Target, a 2Fe-2S ferredoxin-type domain-containing protein: MSTFPVLVQPAGLRFDAPTDTSVLLAAQAAGIKLPSSCRNGTCRACMCLLLEGEISYRIEWPGLSRDEKEEGWILPCVARAESALEIQAPLAAPIEAAAAPPRPLTGARR

Starting nanobody, numbered sequentially: QVQLVESGGALVQPGGSLRLSCAASGFTSRLRGMRWYRQAPGKEREWVAGIAVLRGLISYEDSVEGRFTISRDDARNTVYLQMNSLKPEDTAVYYCTKNEFSGNKIRAEPYWGQGTQVTVSS

Folding the sequences together gives this model.
């Protein structure tokens, strides 16, 4: 089983994603909250932008348009890392002390 | 034969303003997936601002929020970074980056410009 580092912008959060785990679940296991609702790729609540790296989906292509795919929008709830990743997920935040950020979050968005 | 060309970097005093431009050419996806990074001497490259055409996602690194504004001009295939209230710690080479979609792959491979130098000092 391989793991790949994931860097989350703009907050600069980092976590490791095993290849057999969705990016969303890997973030949660590392104490990082990403947006989610249905967790099966249908509601698009988890959408974020893939800035660098490669992913795969375990389901048929989720409901992303051709233009969204071309801009790099992905669904972490059903995506798995195939390389080191950089993603843009502005609502990402540390959940609790288990993943304790080294500093308090500044500029938290509402 | 894709190309990103940054321009607008200059020497400026603290509190000054600059507007950086990034002209994109040769890409099939127009201005999708464009963003700015910067790198100061001896430091790792850091993400500064990003703008997504679809869904209107604009995000800034905390230290520049409220001072920098990213925007785009689709007719000119150009993305801008308006930098106000510049500080010495903003001194860096500024790079724009853009991804190109390669067929059926779910892969983001960024292309980088050569960079434009911004120096903030008295």

All structures and outcomes here were computed, not measured.

## Round 1: CDR3

The binder's first changes were phenylalanine 101 to tyrosine and alanine 108 to aspartate. Phe101 had rested on target Lys69 and Glu70. Ala108 had lain against target Leu50, Leu51 and Glu52, pairing backbones with Gly53.

These changes likely disfavored complex formation strongly, and the starting design remained the parent sequence. No reliable pose emerged, possibly because aspartate put a negative charge beside the target's leucines and Glu52.

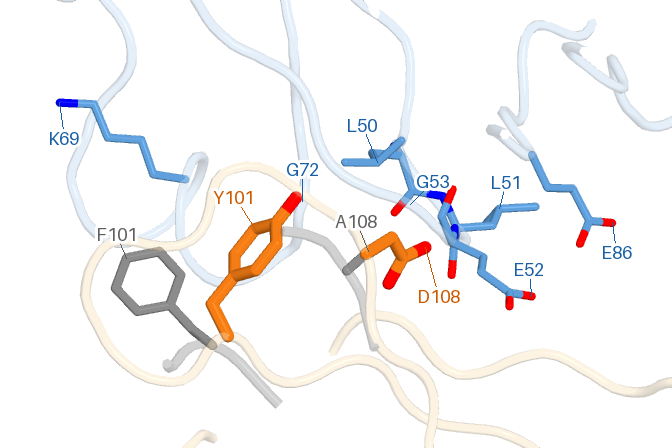
Phenylalanine 101 to tyrosine and alanine 108 to aspartate, overlaid on the earlier pose, with old side chains gray, new ones orange and target residues, including Leu50 and Lys69, blue. Each close-up shows one of several predicted models, with close polar atoms joined by dashes; only those that persist from model to model count as bonds in the text.

## Round 2: CDR2 and CDR3

Leucine 57 to methionine accompanied phenylalanine 101 to tyrosine. Binder Leu57 had contacted target Trp73, Gln88 and Pro90.

This binder was predicted to roughly match the parent sequence, which was kept. Met57 added target Leu49, while Tyr101 shifted to target Glu71 and Gly72 and hydrogen-bonded to the Leu50 backbone. Tolerance of tyrosine here suggested that aspartate had been the problem in round 1.

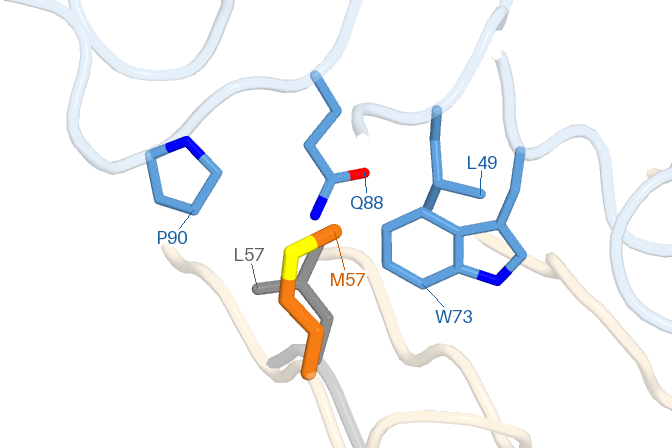
Leucine 57 to methionine, with target Leu49, Trp73, Gln88 and Pro90.

## Round 3: CDR2 and CDR3

This round combined serine 59 to glycine with alanine 108 to valine. Binder Ser59 had touched target Pro10 and hydrogen-bonded to Gln88.

In the model, the pair appeared to leave the binder worse at binding, and it was dropped. Val108 kept alanine's contacts, but Gly59 only grazed target Gln88, and binder Asn99 lost its bond to target Leu51. Either the missing hydroxyl or valine's bulk could have been responsible.

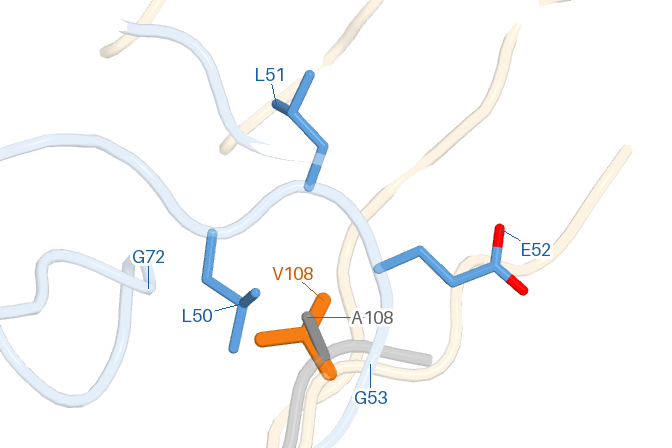
Alanine 108 to valine, with target Leu50 through Gly53.

## Round 4: CDR2

The changes were glycine 50 to arginine and leucine 54 to tyrosine. Gly50 had brushed target Gln88. Leu54 had lain along the target's helical Asp67, Glu68 and Glu71, its backbone hydrogen-bonded to Glu71.

The variant was predicted to be strongly affinity-lowering and was discarded. It lacked a dependable pose, so crowding by the larger side chains was only a guess.

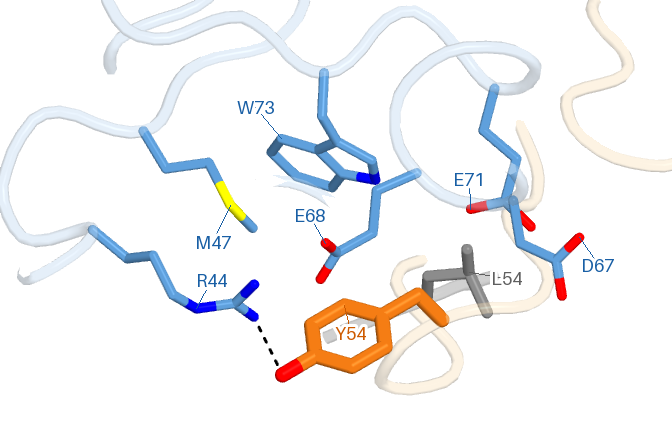
Leucine 54 to tyrosine, with target Asp67, Glu68 and Glu71.

## Round 5: CDR2 and CDR3

Isoleucine 51 to histidine, alanine 52 to tyrosine, leucine 57 to phenylalanine and alanine 108 to tryptophan came together. Binder Ile51 had made no consistent contact, while Ala52 had skimmed target Leu49, Glu71 and Trp73.

The set likely disfavored complex formation severely and was not kept. The model could not place this binder reliably, perhaps because large rings did not fit where alanines had been.

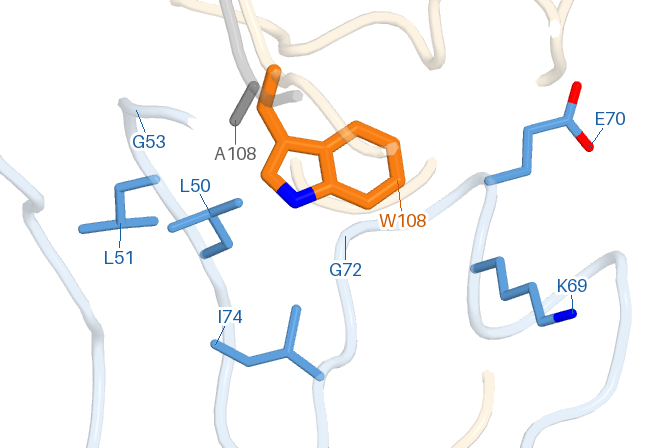
Alanine 108 to tryptophan, with target Leu50, Lys69 and Gly72.

## Round 6: CDR2 and CDR3

This round changed alanine 52 to leucine, phenylalanine 101 to methionine, isoleucine 106 to glutamine and alanine 108 to lysine. Binder Ile106 had contacted target Ile55 and Tyr57 and paired backbones with Ile55.

This binder was predicted to fall far below the parent sequence, which stayed. Its pose was uncertain. CDR3's pairing along the target strand may have suffered, but no single change could be blamed.

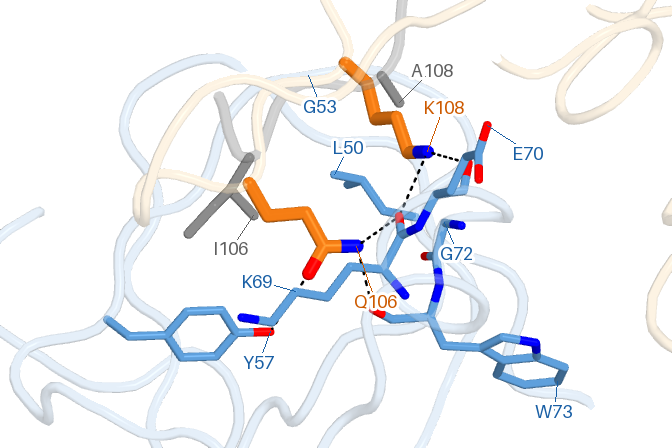
Isoleucine 106 to glutamine and alanine 108 to lysine, with target Leu50, Gly53 and Tyr57.

## Round 7: CDR1 and CDR2

Glycine 33 to asparagine was paired with leucine 54 to lysine. Gly33 had only just reached target Glu71, on the helix that binder Leu54 covered.

Modelled binding was worse, and neither change was kept. Asn33 met target Leu49 and bonded to the Glu71 backbone. Lys54 kept its backbone bond but packed only against target Glu68, suggesting that a complementary charge did not make up for leucine's fit.

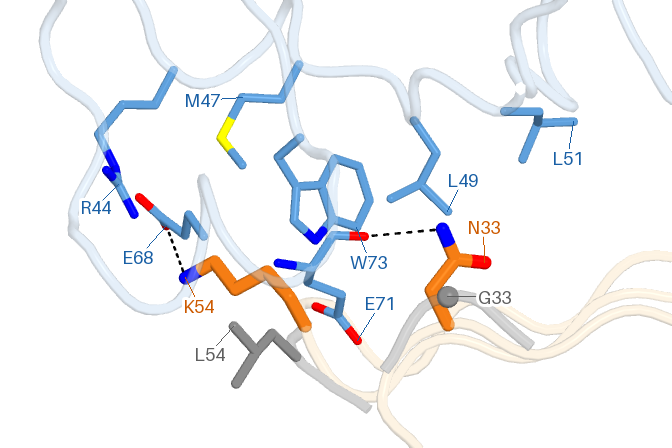
Leucine 54 to lysine and glycine 33 to asparagine, with target Leu49, Glu68 and Glu71.

## Round 8: CDR3

Phenylalanine 101 to isoleucine and alanine 108 to serine revisited the positions facing the target's Lys69–Glu70 and Leu50–Gly53 stretches.

The variant was predicted to be roughly affinity-preserving and was not adopted. Ile101 contacted target Glu70 and Gly72. Ser108 added hydrogen bonds to the target's Leu50 and Leu51 backbone, while binder Tyr37 lost packing against target Glu86. Serine was presumably small enough to fit.

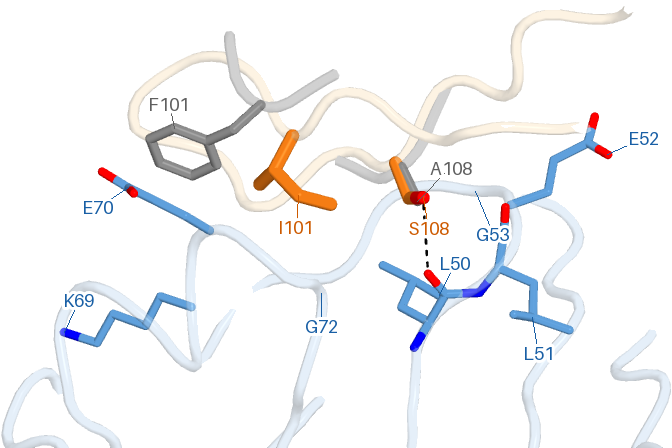
Alanine 108 to serine and phenylalanine 101 to isoleucine, with target Leu50, Leu51 and Glu70.

## Round 9: CDR2 and CDR3

The changes were arginine 55 to phenylalanine, asparagine 99 to tyrosine, arginine 107 to tyrosine and alanine 108 to proline. Arg55 had touched target Met47 and Trp73, near the similarly charged Arg44. Asn99 had bonded to the target's Leu50 and Leu51 backbone, and Arg107 had rested on target Glu54.

Together they likely disfavored complex formation greatly and were dropped. No trustworthy pose resulted. Proline lacks an amide hydrogen and may have broken the pairing with target Gly53.

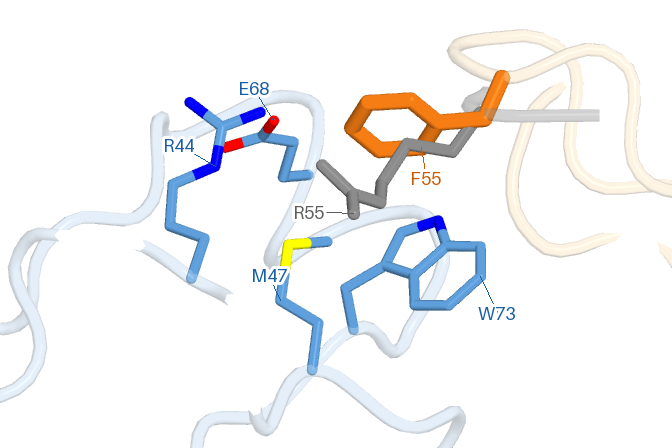
Arginine 55 to phenylalanine, with target Arg44, Met47 and Trp73.

## Round 10: CDR1

Glycine 33 to asparagine returned with arginine 35 to tryptophan. Binder Arg35 had leaned on target Leu51 and hydrogen-bonded to its backbone.

This binder was expected to underperform the parent sequence and was set aside. Trp35 contacted target Leu49 and Leu51 without that bond, a plausible cost. Asn33 again bonded to target Glu71, and binder Arg55 gained a salt bridge to target Glu68, but binder Arg32 and Ser59 lost packing on target Asp67 and Pro10, respectively.

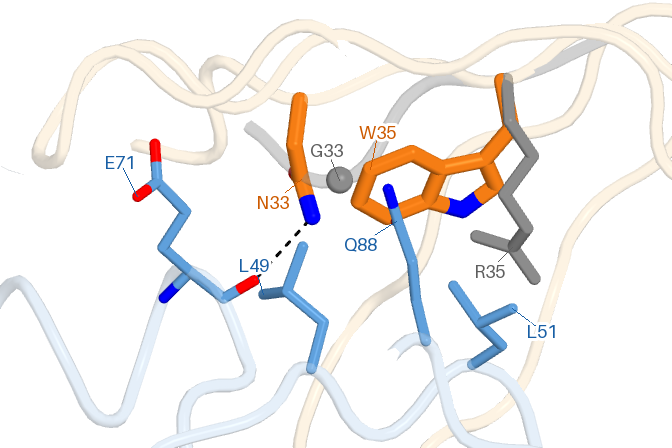
Arginine 35 to tryptophan and glycine 33 to asparagine, with target Leu49, Leu51 and Glu71.

## Round 11: CDR2 and CDR3

Serine 59 to glycine and alanine 108 to phenylalanine altered residues that had faced target Gln88 and the Leu50 strand, respectively.

In the model, these changes appeared to weaken binding, and they were dropped. With no reliable pose, neither the lost hydroxyl nor the added ring could be singled out.

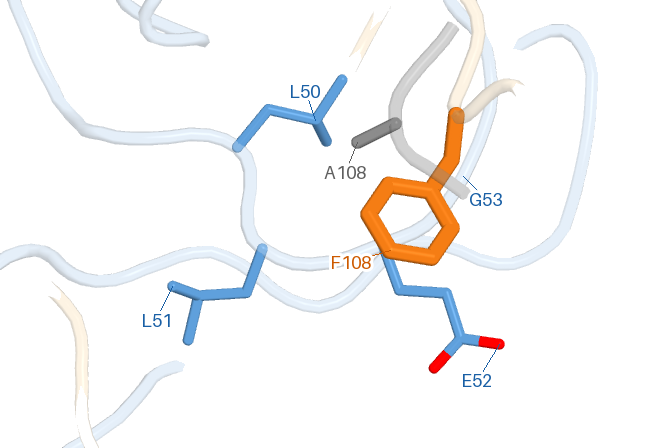
Alanine 108 to phenylalanine, with target Leu50 through Gly53.

## Round 12: CDR1

This round changed leucine 31 to arginine and glycine 33 to proline. Leu31 had lacked a stable partner, and Gly33 had grazed target Glu71.

The variant was predicted to be affinity-enhancing and became the parent sequence. Pro33 settled against target Leu49 and Glu71, which Arg31 also brushed. Binder Arg32 traded its contacts with target Asp67 and Glu71 for a bond to the Glu70 backbone, and binder Arg107 gained a salt bridge to target Glu54. Proline may have filled space and stiffened the loop, while arginine may have suited the acidic helix.

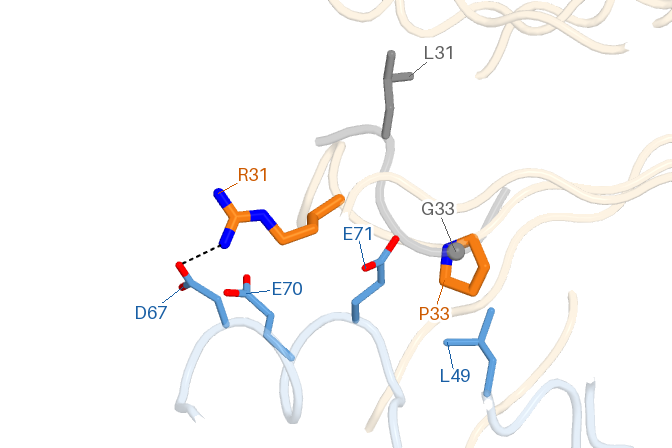
Glycine 33 to proline and leucine 31 to arginine, with target Leu49, Asp67 and Glu71.

## Round 13: CDR2 and CDR3

Glycine 50 to histidine came with proline 110 to tyrosine. Gly50 had sat just within reach of target Gln88, and Pro110 against target Glu52.

The pair likely disfavored complex formation strongly and was discarded. No convincing pose emerged. As in round 4, binder position 50 may have lacked room, although it was never changed alone.

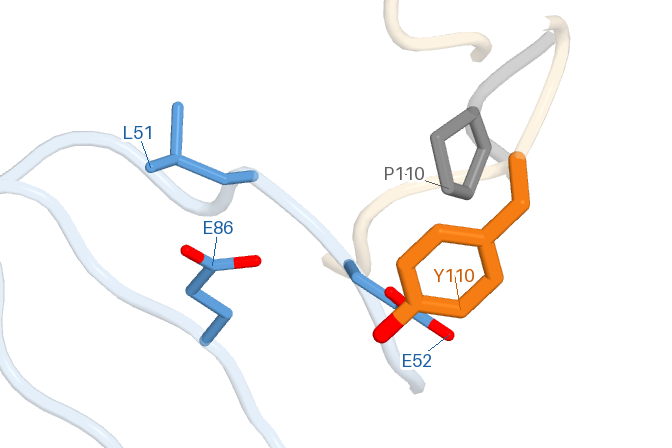
Proline 110 to tyrosine, overlaid on the earlier pose, with target Leu51, Glu52 and Glu86.

## Round 14: CDR3

The changes were glycine 103 to isoleucine and lysine 105 to arginine. Gly103 had made no lasting contact, while Lys105 had touched target Glu54.

This binder was predicted to outbind the parent sequence and replaced it. Ile103 reached target Lys69, Arg105 formed a salt bridge with target Glu54, and binder Phe101 shifted from target Glu71 to Lys69 and Glu70. Both added packing and charge pairing may have contributed.

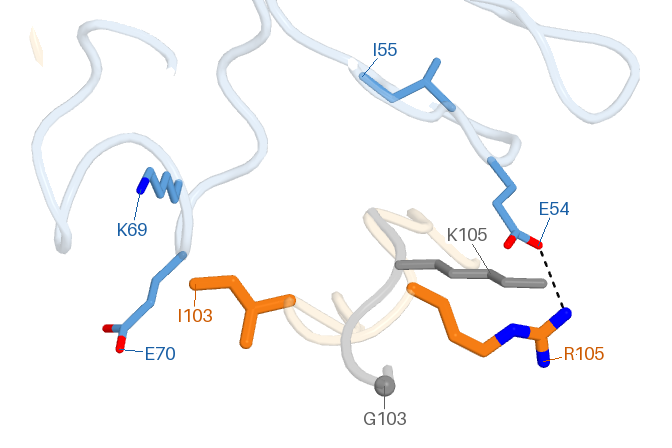
Lysine 105 to arginine and glycine 103 to isoleucine, with target Glu54 and Lys69.

## Round 15: All three CDRs

This round combined proline 33 to asparagine, valine 53 to tryptophan, phenylalanine 101 to asparagine and alanine 108 to tyrosine. Binder Val53 had bonded through its backbone to target Glu71, and Phe101 had covered target Lys69, Glu70 and Gly72.

Modelled binding was far worse, so the parent sequence stayed. Asn33 and Trp53 both bonded to target Glu71, but Asn101 retained only target Glu70. Tyr108 left target Leu51 and Glu52 for Gly72 and the Lys69 backbone. Lost packing may have outweighed the new hydrogen bonds.

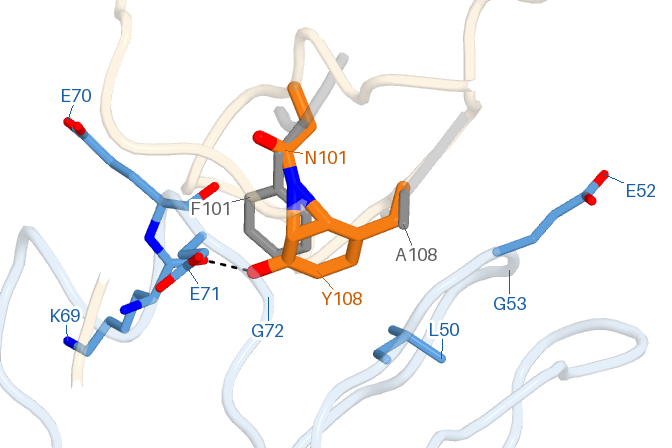
Alanine 108 to tyrosine and phenylalanine 101 to asparagine, with target Leu50, Lys69 and Glu70.

## Round 16: CDR2 and CDR3

The changes were valine 53 to isoleucine, asparagine 99 to serine, phenylalanine 101 to isoleucine and serine 102 to aspartate. Val53 and Asn99 had hydrogen-bonded to target Glu71 and Leu51, respectively. Phe101 had lain at the target helix's end, and Ser102 had no regular partner.

The variant was predicted to be affinity-enhancing and became the parent sequence. Ile53 and Ser99 preserved those bonds, Ile101 contacted target Glu70, Glu71 and Gly72, and Asp102 remained unengaged. These similar contacts did not explain the gain.

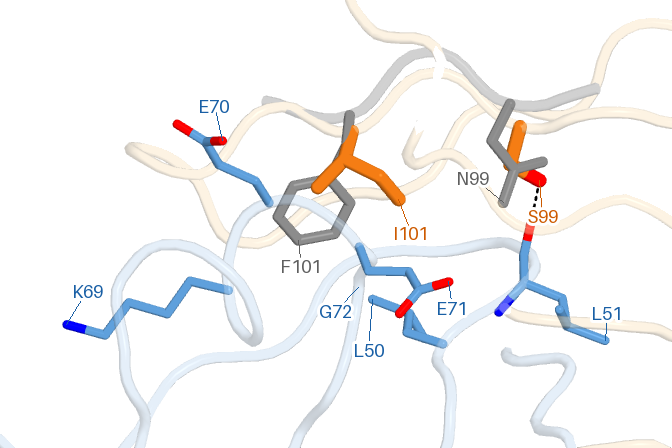
Phenylalanine 101 to isoleucine and asparagine 99 to serine, with target Leu51 and Glu70 through Gly72.

## Round 17: CDR1 and CDR2

Arginine 32 to tyrosine accompanied leucine 54 to aspartate. Arg32 had bonded to the target's Glu70 backbone, and Leu54 had covered target Asp67, Glu68 and Glu71.

These changes likely disfavored complex formation sharply and were dropped. Tyr32 touched target Glu71 and binder Arg31 formed a salt bridge to it, but binder Ile53 lost its bond there and Asp54 disengaged. The acidic helix probably repelled aspartate, though losing Arg32 could also have mattered.

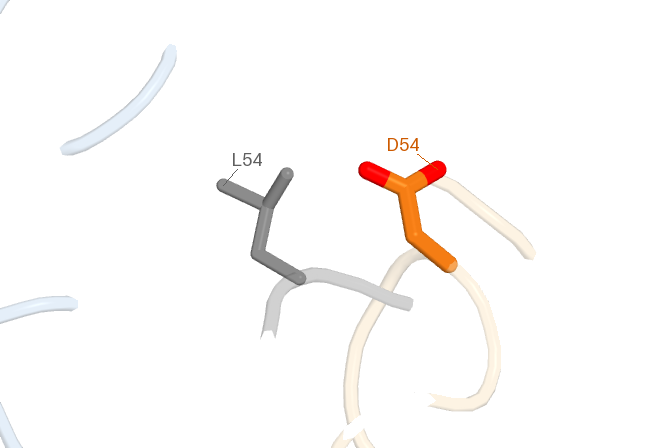
Leucine 54 to aspartate, with the old binder overlaid on the new pose and no target residue near enough to draw.

## Round 18: CDR1 and CDR3

Arginine 35 to leucine and alanine 108 to tyrosine replaced residues that had both rested on target Leu51.

This binder was predicted to greatly underperform the parent sequence and was not kept. Leu35 still touched target Leu51 but lacked the hydrogen bond, and Tyr108 again turned toward target Lys69 and Gly72. Binder Trp47 also lost target Leu51, and binder Arg32 its bond to target Glu70. A looser hold on the strand was a plausible cause.

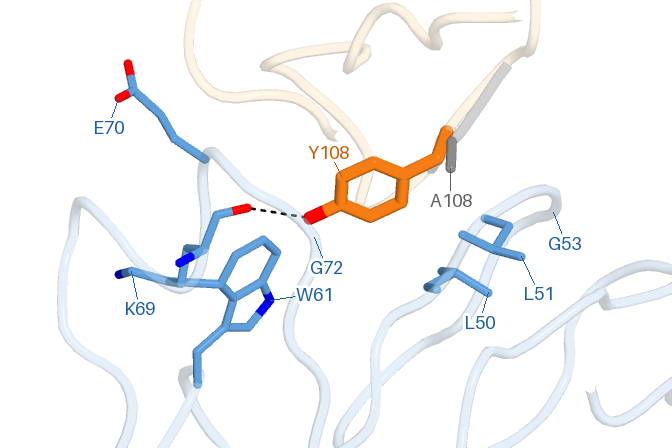
Alanine 108 to tyrosine, with target Leu50, Leu51, Lys69 and Gly72.

## What the predictions favored

The best design came from round 16 and was predicted to bind far better than the start: QVQLVESGGALVQPGGSLRLSCAASGFTSRRRPMRWYRQAPGKEREWVAGIAILRGLISYEDSVEGRFTISRDDARNTVYLQMNSLKPEDTAVYYCTKSEIDINRIRAEPYWGQGTQVTVSS

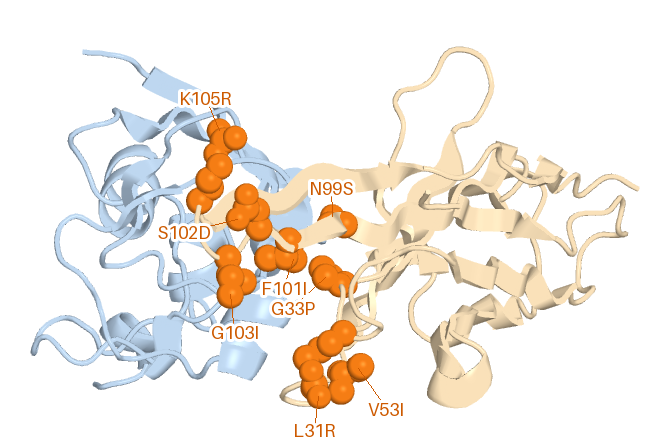
The final complex, with the target pale blue, the binder pale orange and side chains that differ from the start as orange spheres.

The binder carried forward Arg31, Pro33, Ile53, Ser99, Ile101, Asp102, Ile103 and Arg105. All arrived in groups, so their individual contributions remained inferences.

Along the target's Leu49–Ile55 stretch, the predictions favored backbone pairing through binder Ile106 and a small residue at 108, either alanine or serine. They also favored hydrogen bonds from binder Arg35 and a small polar residue at 99, plus arginines at 105 and 107 beside target Glu54. Against the target's acidic helix, they favored nonpolar packing from binder Pro33, Leu54, Ile101 and Ile103, with Arg31 and Arg32 nearby. Binder Tyr37, Trp47, Leu57 and Ser59 supplied packing and hydrogen bonds around target Pro10, Glu86 and Gln88.

The predictions argued against designs with anything larger than serine at binder position 108, bulk at 50 or 52, asparagine at 33, a charged or aromatic residue at 54, or loss of the hydrogen-bonding side chains at 35 and 59.